# Editing a minibinder against a StcE beta-sandwich domain protein

The target is the metalloprotease StcE beta-sandwich domain-containing protein from the Stenotrophomonas maltophilia group.

Target sequence: MKNTHRNTLLAALLVCLAPAAASAAEGYLTPATNNGSGYMPSGYTKLYFELGDGDWAAKLKLPGKPQQADHVVLSSLSSKYATLDAGKTAFADQVYLPVHDLSNIELRWTASSQRWDVVGGESARVVYGRNQPSQEIESSNHLVTQVGLYDTKRATSLGLPAWAPQGAVLVIANGSSNDVQVRPSSLAGNAGSVCNANQNCGFVYAADGKWHARQGHARVAAQAQLPAPTARWNDVFLGDPAEDIGMQPTMRLPAQGVEGDIYQITNLHGARFTRVLADHTDMPSGIYVTSAHRLVLRYDSARGLWIRQALR

Starting binder: MTPEEKILKFIAEALEAKVKKKIEEVKGKDPKKEKDLKKTLEQVEEVLKNGWLTEFFIDALIHLYKNV

Predicted starting complex, target first:
């Protein structure tokens, strides 16, 4: 056999040992690096498109010439809303990215259906009371909705969104002095619910096209082994001596969860930090949580893992 | 060592030095602050000893340094 055969085998081995080539078509763009536009170019197998203050576009459009299994991750650190054109998606209306919070939506192109489908990410919004007796919460593709009610931002009756992504979480943070009636029209069992004054109330949108009531929010004491969640949104706070909240050196996520449950870990100590272990998560290693960022994880029951969301 | 790891190590070593200096400044004057800073020092030294530097984001470690 000629030496050409050995050279071909060596080249094939080098290609097989270079997994970075599998990510060669990945890209990161902002409006500024995209000619000032929110109109995303085609040609990436995975495109991260990010908005920020000073680098923002009001209108976003997904790539016009996608290939099978192309992905787009849209994210926003902007204080301004942006809207995504719903063309070639399953969405009935435009998608918007809320202000201030890191949010993302991961979409994948399915060539057989000619459609962008939501396959992951965190997209969060805050909705306030409109000072009306009755209020309908608009449907959207947000995976997380927090409804903030105060005595100056009231509602006494709420309709939940008529549709949402499967596994979407909605939390009513009722900081008002009034009970809030949650209307039955989108609730499982077709029975209304009451969110009492000064309570949080949670709902999960399931495959049956209904919101299922669950405890909306829980405070979980920082501890080495975090418990299985009892709520949709589980807050762990560390390092606030004004509230007599101590530090915890390490924390492990529970092995168990319910689809769409959230753990949020917030360190309020300016000089100390906690290590969140990779166990039961999609993280490749542990992550140190300082007061610079919150760590947010969402449970994926199909994988049996807590999926790290974009940092807040 | 990657460039990111070199940056993280530089900042973590600077943080260690700053914490040691702050401990000496409060020694015998503020027992609560001294105890808390000593716990911070233990954490930073553990990171450096075990090589867990890449578990920090760079901006998070800078933030920690500024706040000490």
């Amino acid at each position: 056999m000629k030496n050409t055969h050995r050279n071909t085998l060596l080249a094939a081995l080098l290609v097989c040992l270079a997994p970075a080539a599998a990510s060669a078509a990945e890209g990161y763009l902002t409006p500024a690096t995209n000619n000032g536009s929110g109109y995303m170019p085609s040609g990436y197998t995975k495109l991260y498109f990010e908005l920020g203050d000073g680098d923002w576009a009001a209108k976003l459009k997904l790539p016009g010439k996608p290939q099978q299994a192309d992905h787009v991750v849209l994210s926003s650190l902007s204080s301004k809303y942006a809207t995504l054109d719903a063309g070639k998606t399953a969405f009935a209306d435009q998608v918007y990215l809320p202000v201030h919070d890191l949010s993302n939506i991961e979409l994948r192109w399915t060539a057989s259906s000619q459609r962008w489908d939501v396959v992951g990410g965190e997209s969060a919004r805050v909705v306030y009371g409109r000072n009306q007796p009755s209020q309908e919460i608009e449907s959207s593709n947000h995976l997380v909705t927090q409804v903030g009610l105060y005595d100056t931002k009231r509602a006494t009756s709420l309709g939940l969104p008529a549709w949402a992504p499967q596994g979407a979480v909605l939390v009513i943070a009722n900081g008002s002095s009034n009970d809030v009636q949650v209307r039955p029209s989108s609730l499982a069992g077709n029975a209304g619910s009451v969110c009492n004054a000064n309570q949080n109330c949670g709902f999960v949108y399931a495959a049956d096209g209904k919101w299922h009531a669950r405890q909306g929010h829980a405070r979980v004491a920082a501890q080495a082994q975090l418990p299985a969640p009892t709520a949709r949104w589980n807050d762990v706070f560390l390092g606030d001596p004004a509230e007599d909240i101590g530090m915890q050196p390490t924390m492990r996520l529970p092995a168990q969860g319910v689809e769409g449950d959230i753990y949020q870990i917030t360190n309020l100590h300016g000089a100390r930090f906690t290590r969140v272990l990779a166990d039961h998560t999609d993280m490749p290693s542990g992550i140190y949580v300082t007061s610079a960022h919150r760590l947010v994880l969402r449970y994926d029951s199909a994988r049996g893992l807590w999926i790290r969301q974009a940092l807040r | 060592m990657t460039p990111e790891e070199k940056i993280l190590k530089f900042i973590a070593e600077a943080l260690e030095a700053k914490v040691k200096k702050k401990i000496e400044e409060v020694k015998g004057k503020d027992p609560k602050k001294e105890k808390d800073l000593k716990k911070t020092l233990e954490q930073v030294e553990e990171v450096l000893k075990n090589g867990w530097l890449t578990e920090f984001f760079i901006d998070a470690l800078i933030h920690l340094y500024k706040n000490v």

All structures and binding changes here are computed predictions, not experimental observations.

## E to I at position 55, D to S at position 59

Binder E55 forms a salt bridge with target R275, lies against S285, G286 and Y288, and shares a backbone hydrogen bond with Y288. Binder D59 hydrogen-bonds to target H293. Do these edits help or hurt binding?

Result: They are predicted to hurt badly. No reliable complex emerges. Losing either polar interaction could be responsible. The starting design remains the parent, the one that receives the next edits.

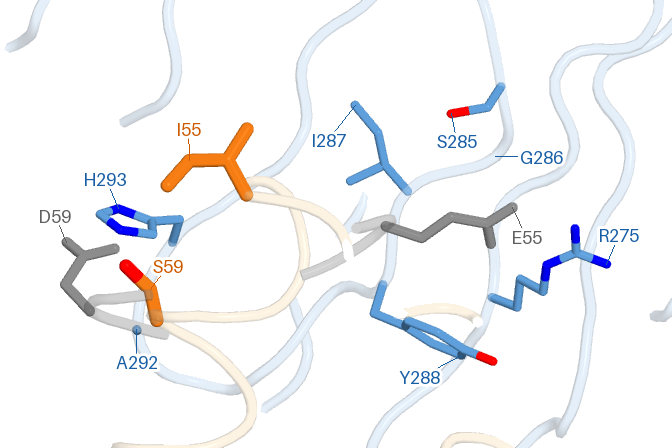
E to I at position 55 and D to S at position 59, overlaid on the parent near target R275 and H293, with old side chains gray, new ones orange and target residues blue. Each close-up shows one of several predicted models, with close polar atoms joined by dashes; the text counts only contacts that most of the models share.

## V to F at position 44, E to R at position 55

Binder V44, in helix 2, touches target F273, while E55, in the following loop, pairs with target R275. Do these edits impair binding?

Result: Yes, predicted binding is severely impaired. The variant has no dependable placement. Charge repulsion at position 55 or crowding at position 44 may be the cause.

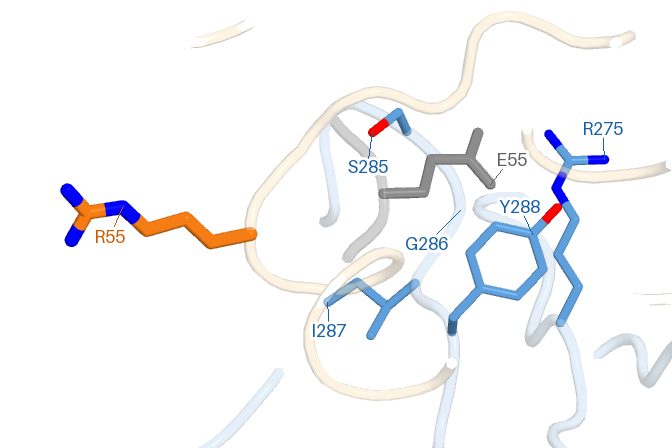
E to R at position 55, overlaid on the parent near target R275 and Y288.

## E to K at position 55

What happens when the binder's only edit puts lysine in place of the glutamate facing target R275?

Result: Binding is expected to deteriorate sharply. No convincing bound structure appears. This edit suffices alone, probably because it turns a salt bridge into a meeting of positive charges.

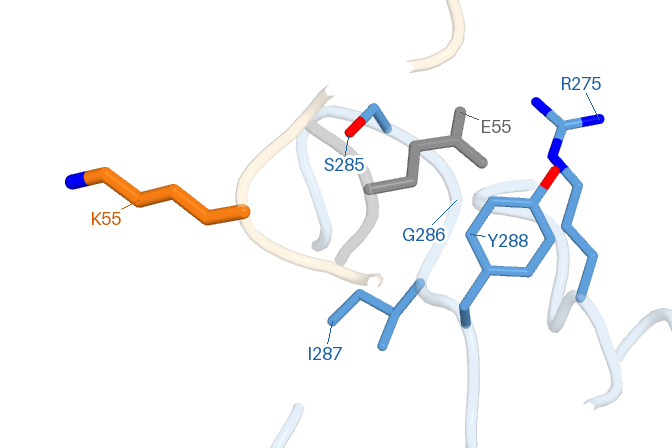
E to K at position 55, overlaid on the parent near target R275 and Y288.

## F to W at position 56, F to M at position 57, V to K at position 68

Binder F56 rests against target F273, Y288 and T290. Its neighbor F57 touches target L311, and the terminal V68 touches target A271. Does this combination help or hurt?

Result: It hurts predicted binding greatly. The binding arrangement is uncertain. Tryptophan may be too bulky here, but no edit can be singled out.

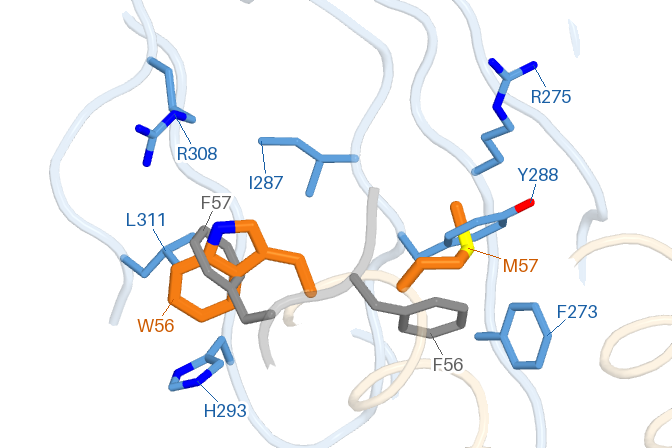
F to W at position 56 and F to M at position 57, overlaid on the parent near target F273, Y288 and L311.

## D to E at position 36, F to P at position 57

Binder D36, in helix 2, hydrogen-bonds to target H269 and forms a salt bridge with R272. Binder F57 leans on target L311. Do these edits impair binding?

Result: No, predicted binding improves, and this variant becomes the parent. E36 keeps both interactions and P57 meets target I287, although binder N67 loses its hydrogen bond to the target's G270 backbone. Proline may stiffen the loop in a useful shape, but the longer acid could also contribute.

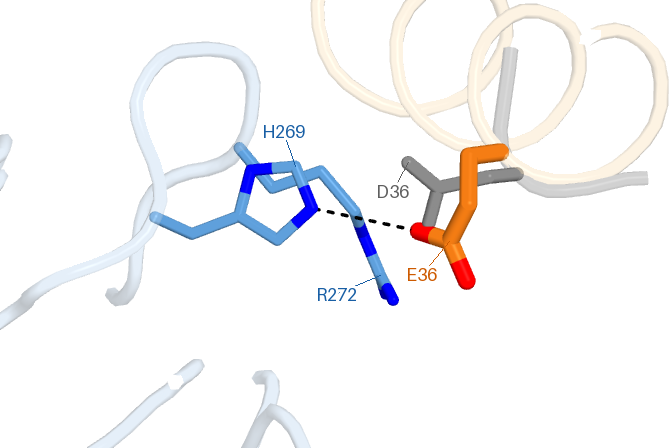
D to E at position 36, beside target H269 and R272.

## W to R at position 52

W52, in the binder's loop, lies against target R275 and Y288. What happens to binding with arginine there?

Result: Binding is predicted to improve greatly, and the edit is carried forward. R52 touches target R275, binder N50 gains a hydrogen bond to target Y288, and binder V44 loses contact with target F273. These contacts do not readily explain so large a gain, especially with two positive charges now close together.

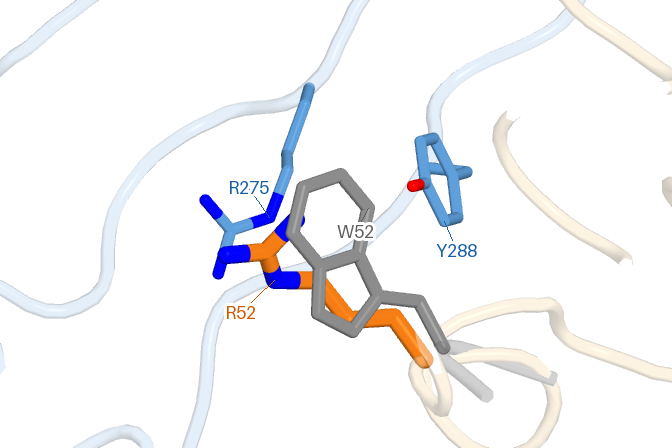
W to R at position 52, beside target R275 and Y288.

## E to K at position 4

Binder E4, in helix 1, has no lasting contact with the target. Does reversing its charge help or hurt?

Result: Neither; predicted binding is about level, and the parent stays. K4 also makes no lasting contact, which probably explains the indifference, though binder R52 now touches target Y288.

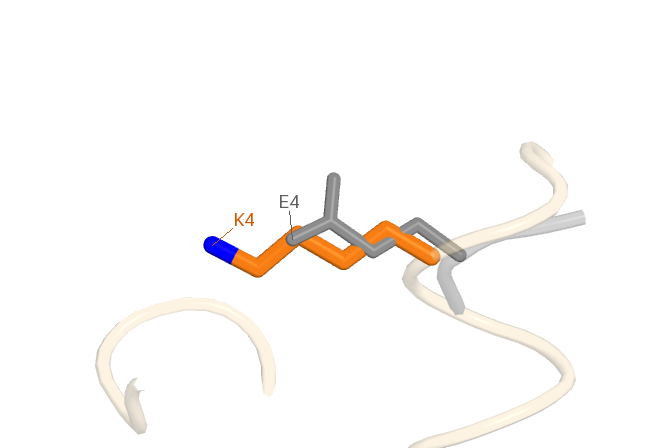
E to K at position 4, with no target residue close enough to show.

## K to Q at position 39, F to D at position 56

Binder K39, in helix 2, lies against the similarly charged target R272. Binder F56 contacts target F273, Y288 and T290. Does this pair impair binding?

Result: Yes, modelled binding is far poorer. No trustworthy complex is found. Replacing a ring with a small acid beside aromatic target residues is the likelier cause, though the edits are not separated.

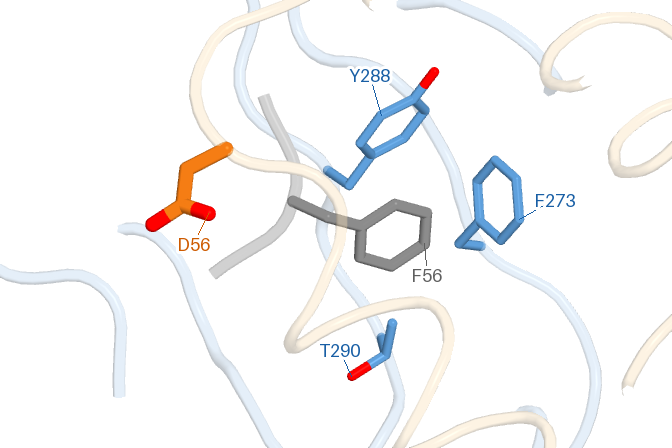
F to D at position 56, beside target F273, Y288 and T290.

## R to F at position 52, E to K at position 55, F to R at position 56

Binder R52 and E55 both meet target R275, while F56 sits against target F273, Y288 and T290. What happens when all three loop residues change?

Result: Predicted binding falls steeply. The binder cannot be placed with confidence. Lysine at position 55 is damaging alone in the starting design, so it may be enough here.

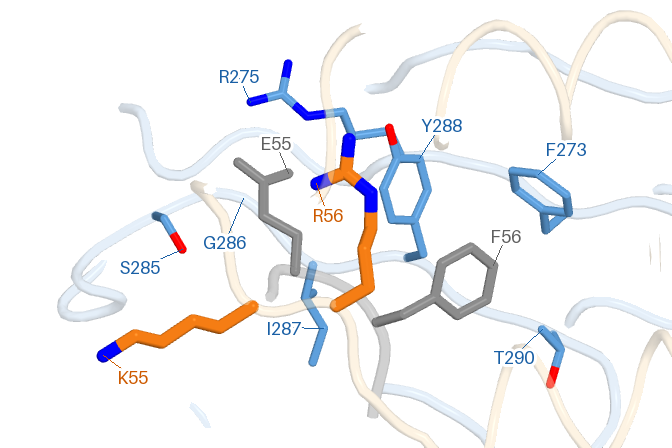
F to R at position 56 and E to K at position 55, overlaid on the parent near target F273, R275 and Y288.

## A to D at position 60

Binder A60, in helix 3, sits against target T290. Does aspartate help or hurt?

Result: It is predicted to hurt. D60 hydrogen-bonds to target T290 and H293, but the bonds from binder D59 to target H293 and binder N50 to target Y288 disappear. The new acid may compete with D59 and pay a price for shedding water, so new hydrogen bonds need not be a net gain.

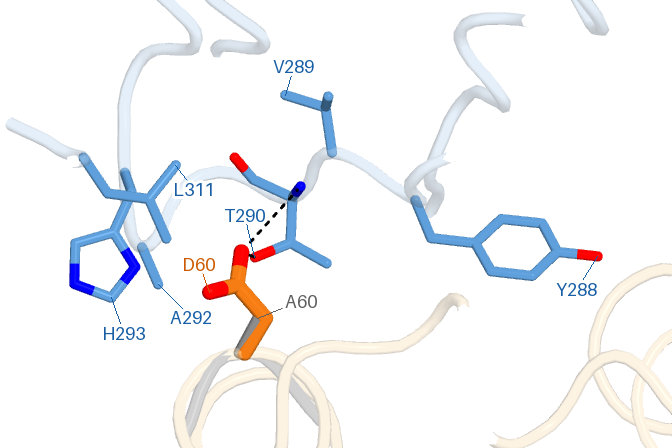
A to D at position 60, beside target T290 and H293.

## R to Q at position 52, L to F at position 64

Binder R52 touches target R275, and L64, in helix 3, touches target A271, F273 and T290. Do these edits impair binding?

Result: Yes, computed binding is much worse. Q52 hydrogen-bonds to target R275 and Y288, and F64 additionally reaches target R272. However, binder N50 and H63 lose hydrogen bonds to target Y288 and S291, respectively, and binder A60 leaves target T290. The larger ring may displace helix 3, though losing R52 could also matter.

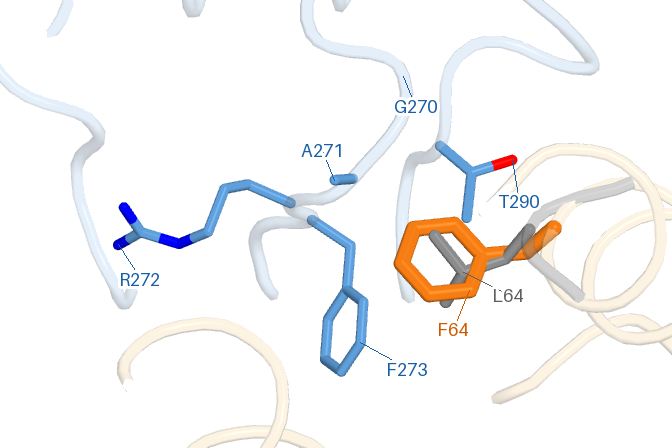
L to F at position 64, beside target A271, R272, F273 and T290.

## E to S at position 55

Binder E55 still pairs with target R275. What happens when a small, neutral serine replaces it?

Result: Binding is expected to deteriorate greatly. S55 keeps the backbone bond with target Y288 and hydrogen-bonds to target S285, but the salt bridge is gone, as is binder N50's bond to Y288. Avoiding repulsion seems insufficient: this position apparently needs glutamate's charge, reach or both.

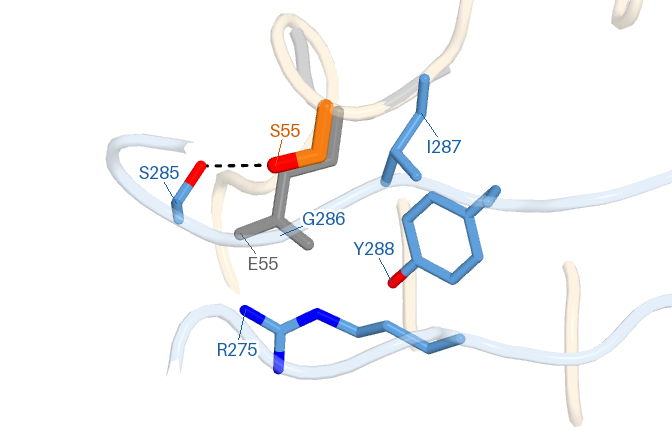
E to S at position 55, beside target R275, S285 and Y288.

## Q to M at position 43, R to N at position 52

Binder Q43, in helix 2, hydrogen-bonds to target R272 and the F273 backbone. Binder R52 rests on target R275. Do these edits help or hurt?

Result: They hurt predicted binding severely. M43 still touches target F273 but lacks both hydrogen bonds, and N52 only grazes target Y288. Either loss may outweigh gains elsewhere, such as binder E55's new bond to the target's G286 backbone.

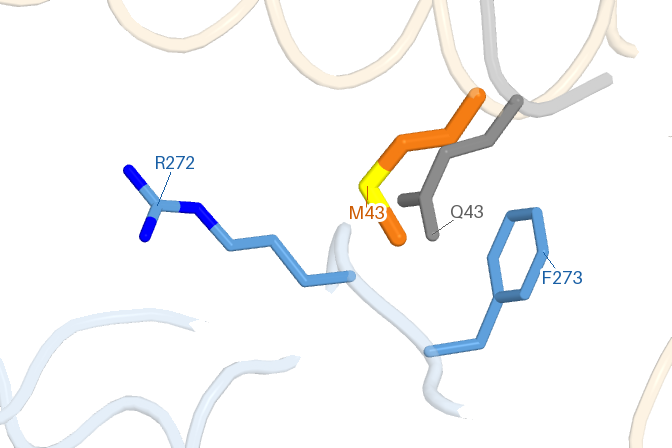
Q to M at position 43, beside target R272 and F273.

## T to K at position 40, R to F at position 52, P to S at position 57

Binder T40, in helix 2, hydrogen-bonds to the target's A271 backbone. Binder R52 and P57 touch target R275 and I287, respectively. Does this combination impair binding?

Result: Yes, predicted binding drops drastically. No credible bound arrangement emerges. Lysine may crowd the interface, serine may loosen the loop, or the arginine may be missed.

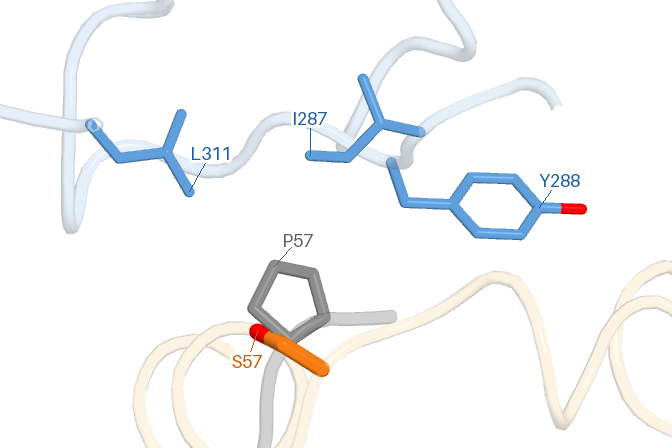
P to S at position 57, overlaid on the parent near target I287 and L311.

## E to T at position 36, K to L at position 39, L to F at position 53

Binder E36 forms a salt bridge with target R272, which binder K39 also touches. L53, in the binder's loop, has no persistent target contact. What happens with these edits?

Result: Predicted binding improves, and all three are kept. T36 hydrogen-bonds to target D244 and touches R272, while L39 lies against R272 without a repelling charge. F53 makes no lasting contact. Binder V44 and R52 pick up target F273 and Y288, respectively, while N50's hydrogen bond is lost. Neutral packing around R272 may explain the gain, but no edit is isolated.

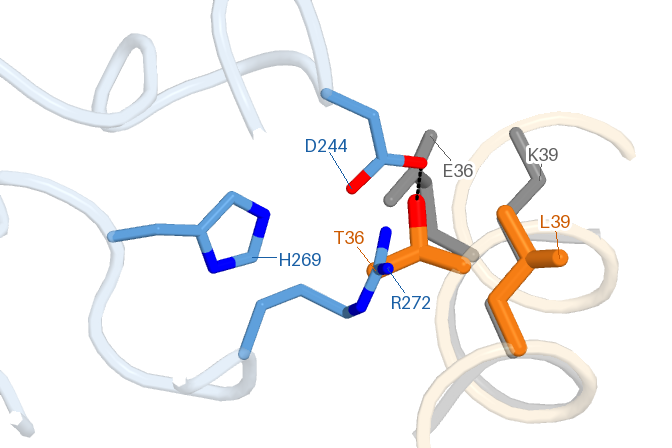
E to T at position 36 and K to L at position 39, beside target D244, H269 and R272.

## What the target wants

This last variant is the best overall, with far better predicted binding than the start. It carries T36, L39, R52, F53 and P57.

Final binder: MTPEEKILKFIAEALEAKVKKKIEEVKGKDPKKEKTLKLTLEQVEEVLKNGRFTEFPIDALIHLYKNV

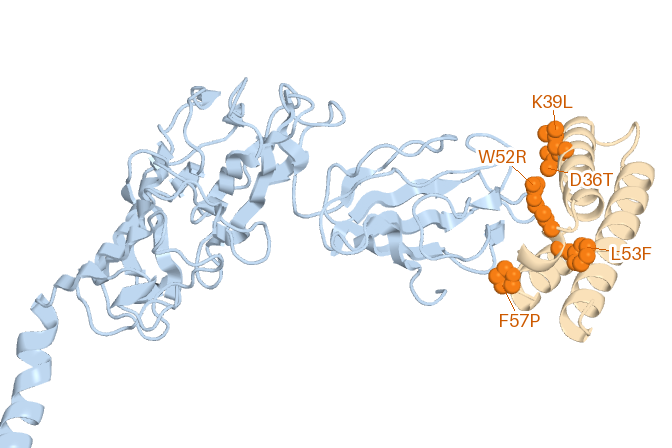
The final complex, with the target pale blue, the binder pale orange and side chains that differ from the start as orange spheres.

The predictions most clearly favor glutamate at binder position 55, paired with target R275, and arginine over tryptophan at position 52. With less certainty, since the edits come in groups, they favor phenylalanine at 56 against target F273 and Y288, proline at 57, hydrogen-bonding T40 and Q43, and neutral T36 and L39 beside target R272. In binder helix 3, they favor a small alanine at 60 and, tentatively, leucine at 64.

They argue against a positive or small neutral residue at binder position 55, aspartate at 60, and probably any charge at 56.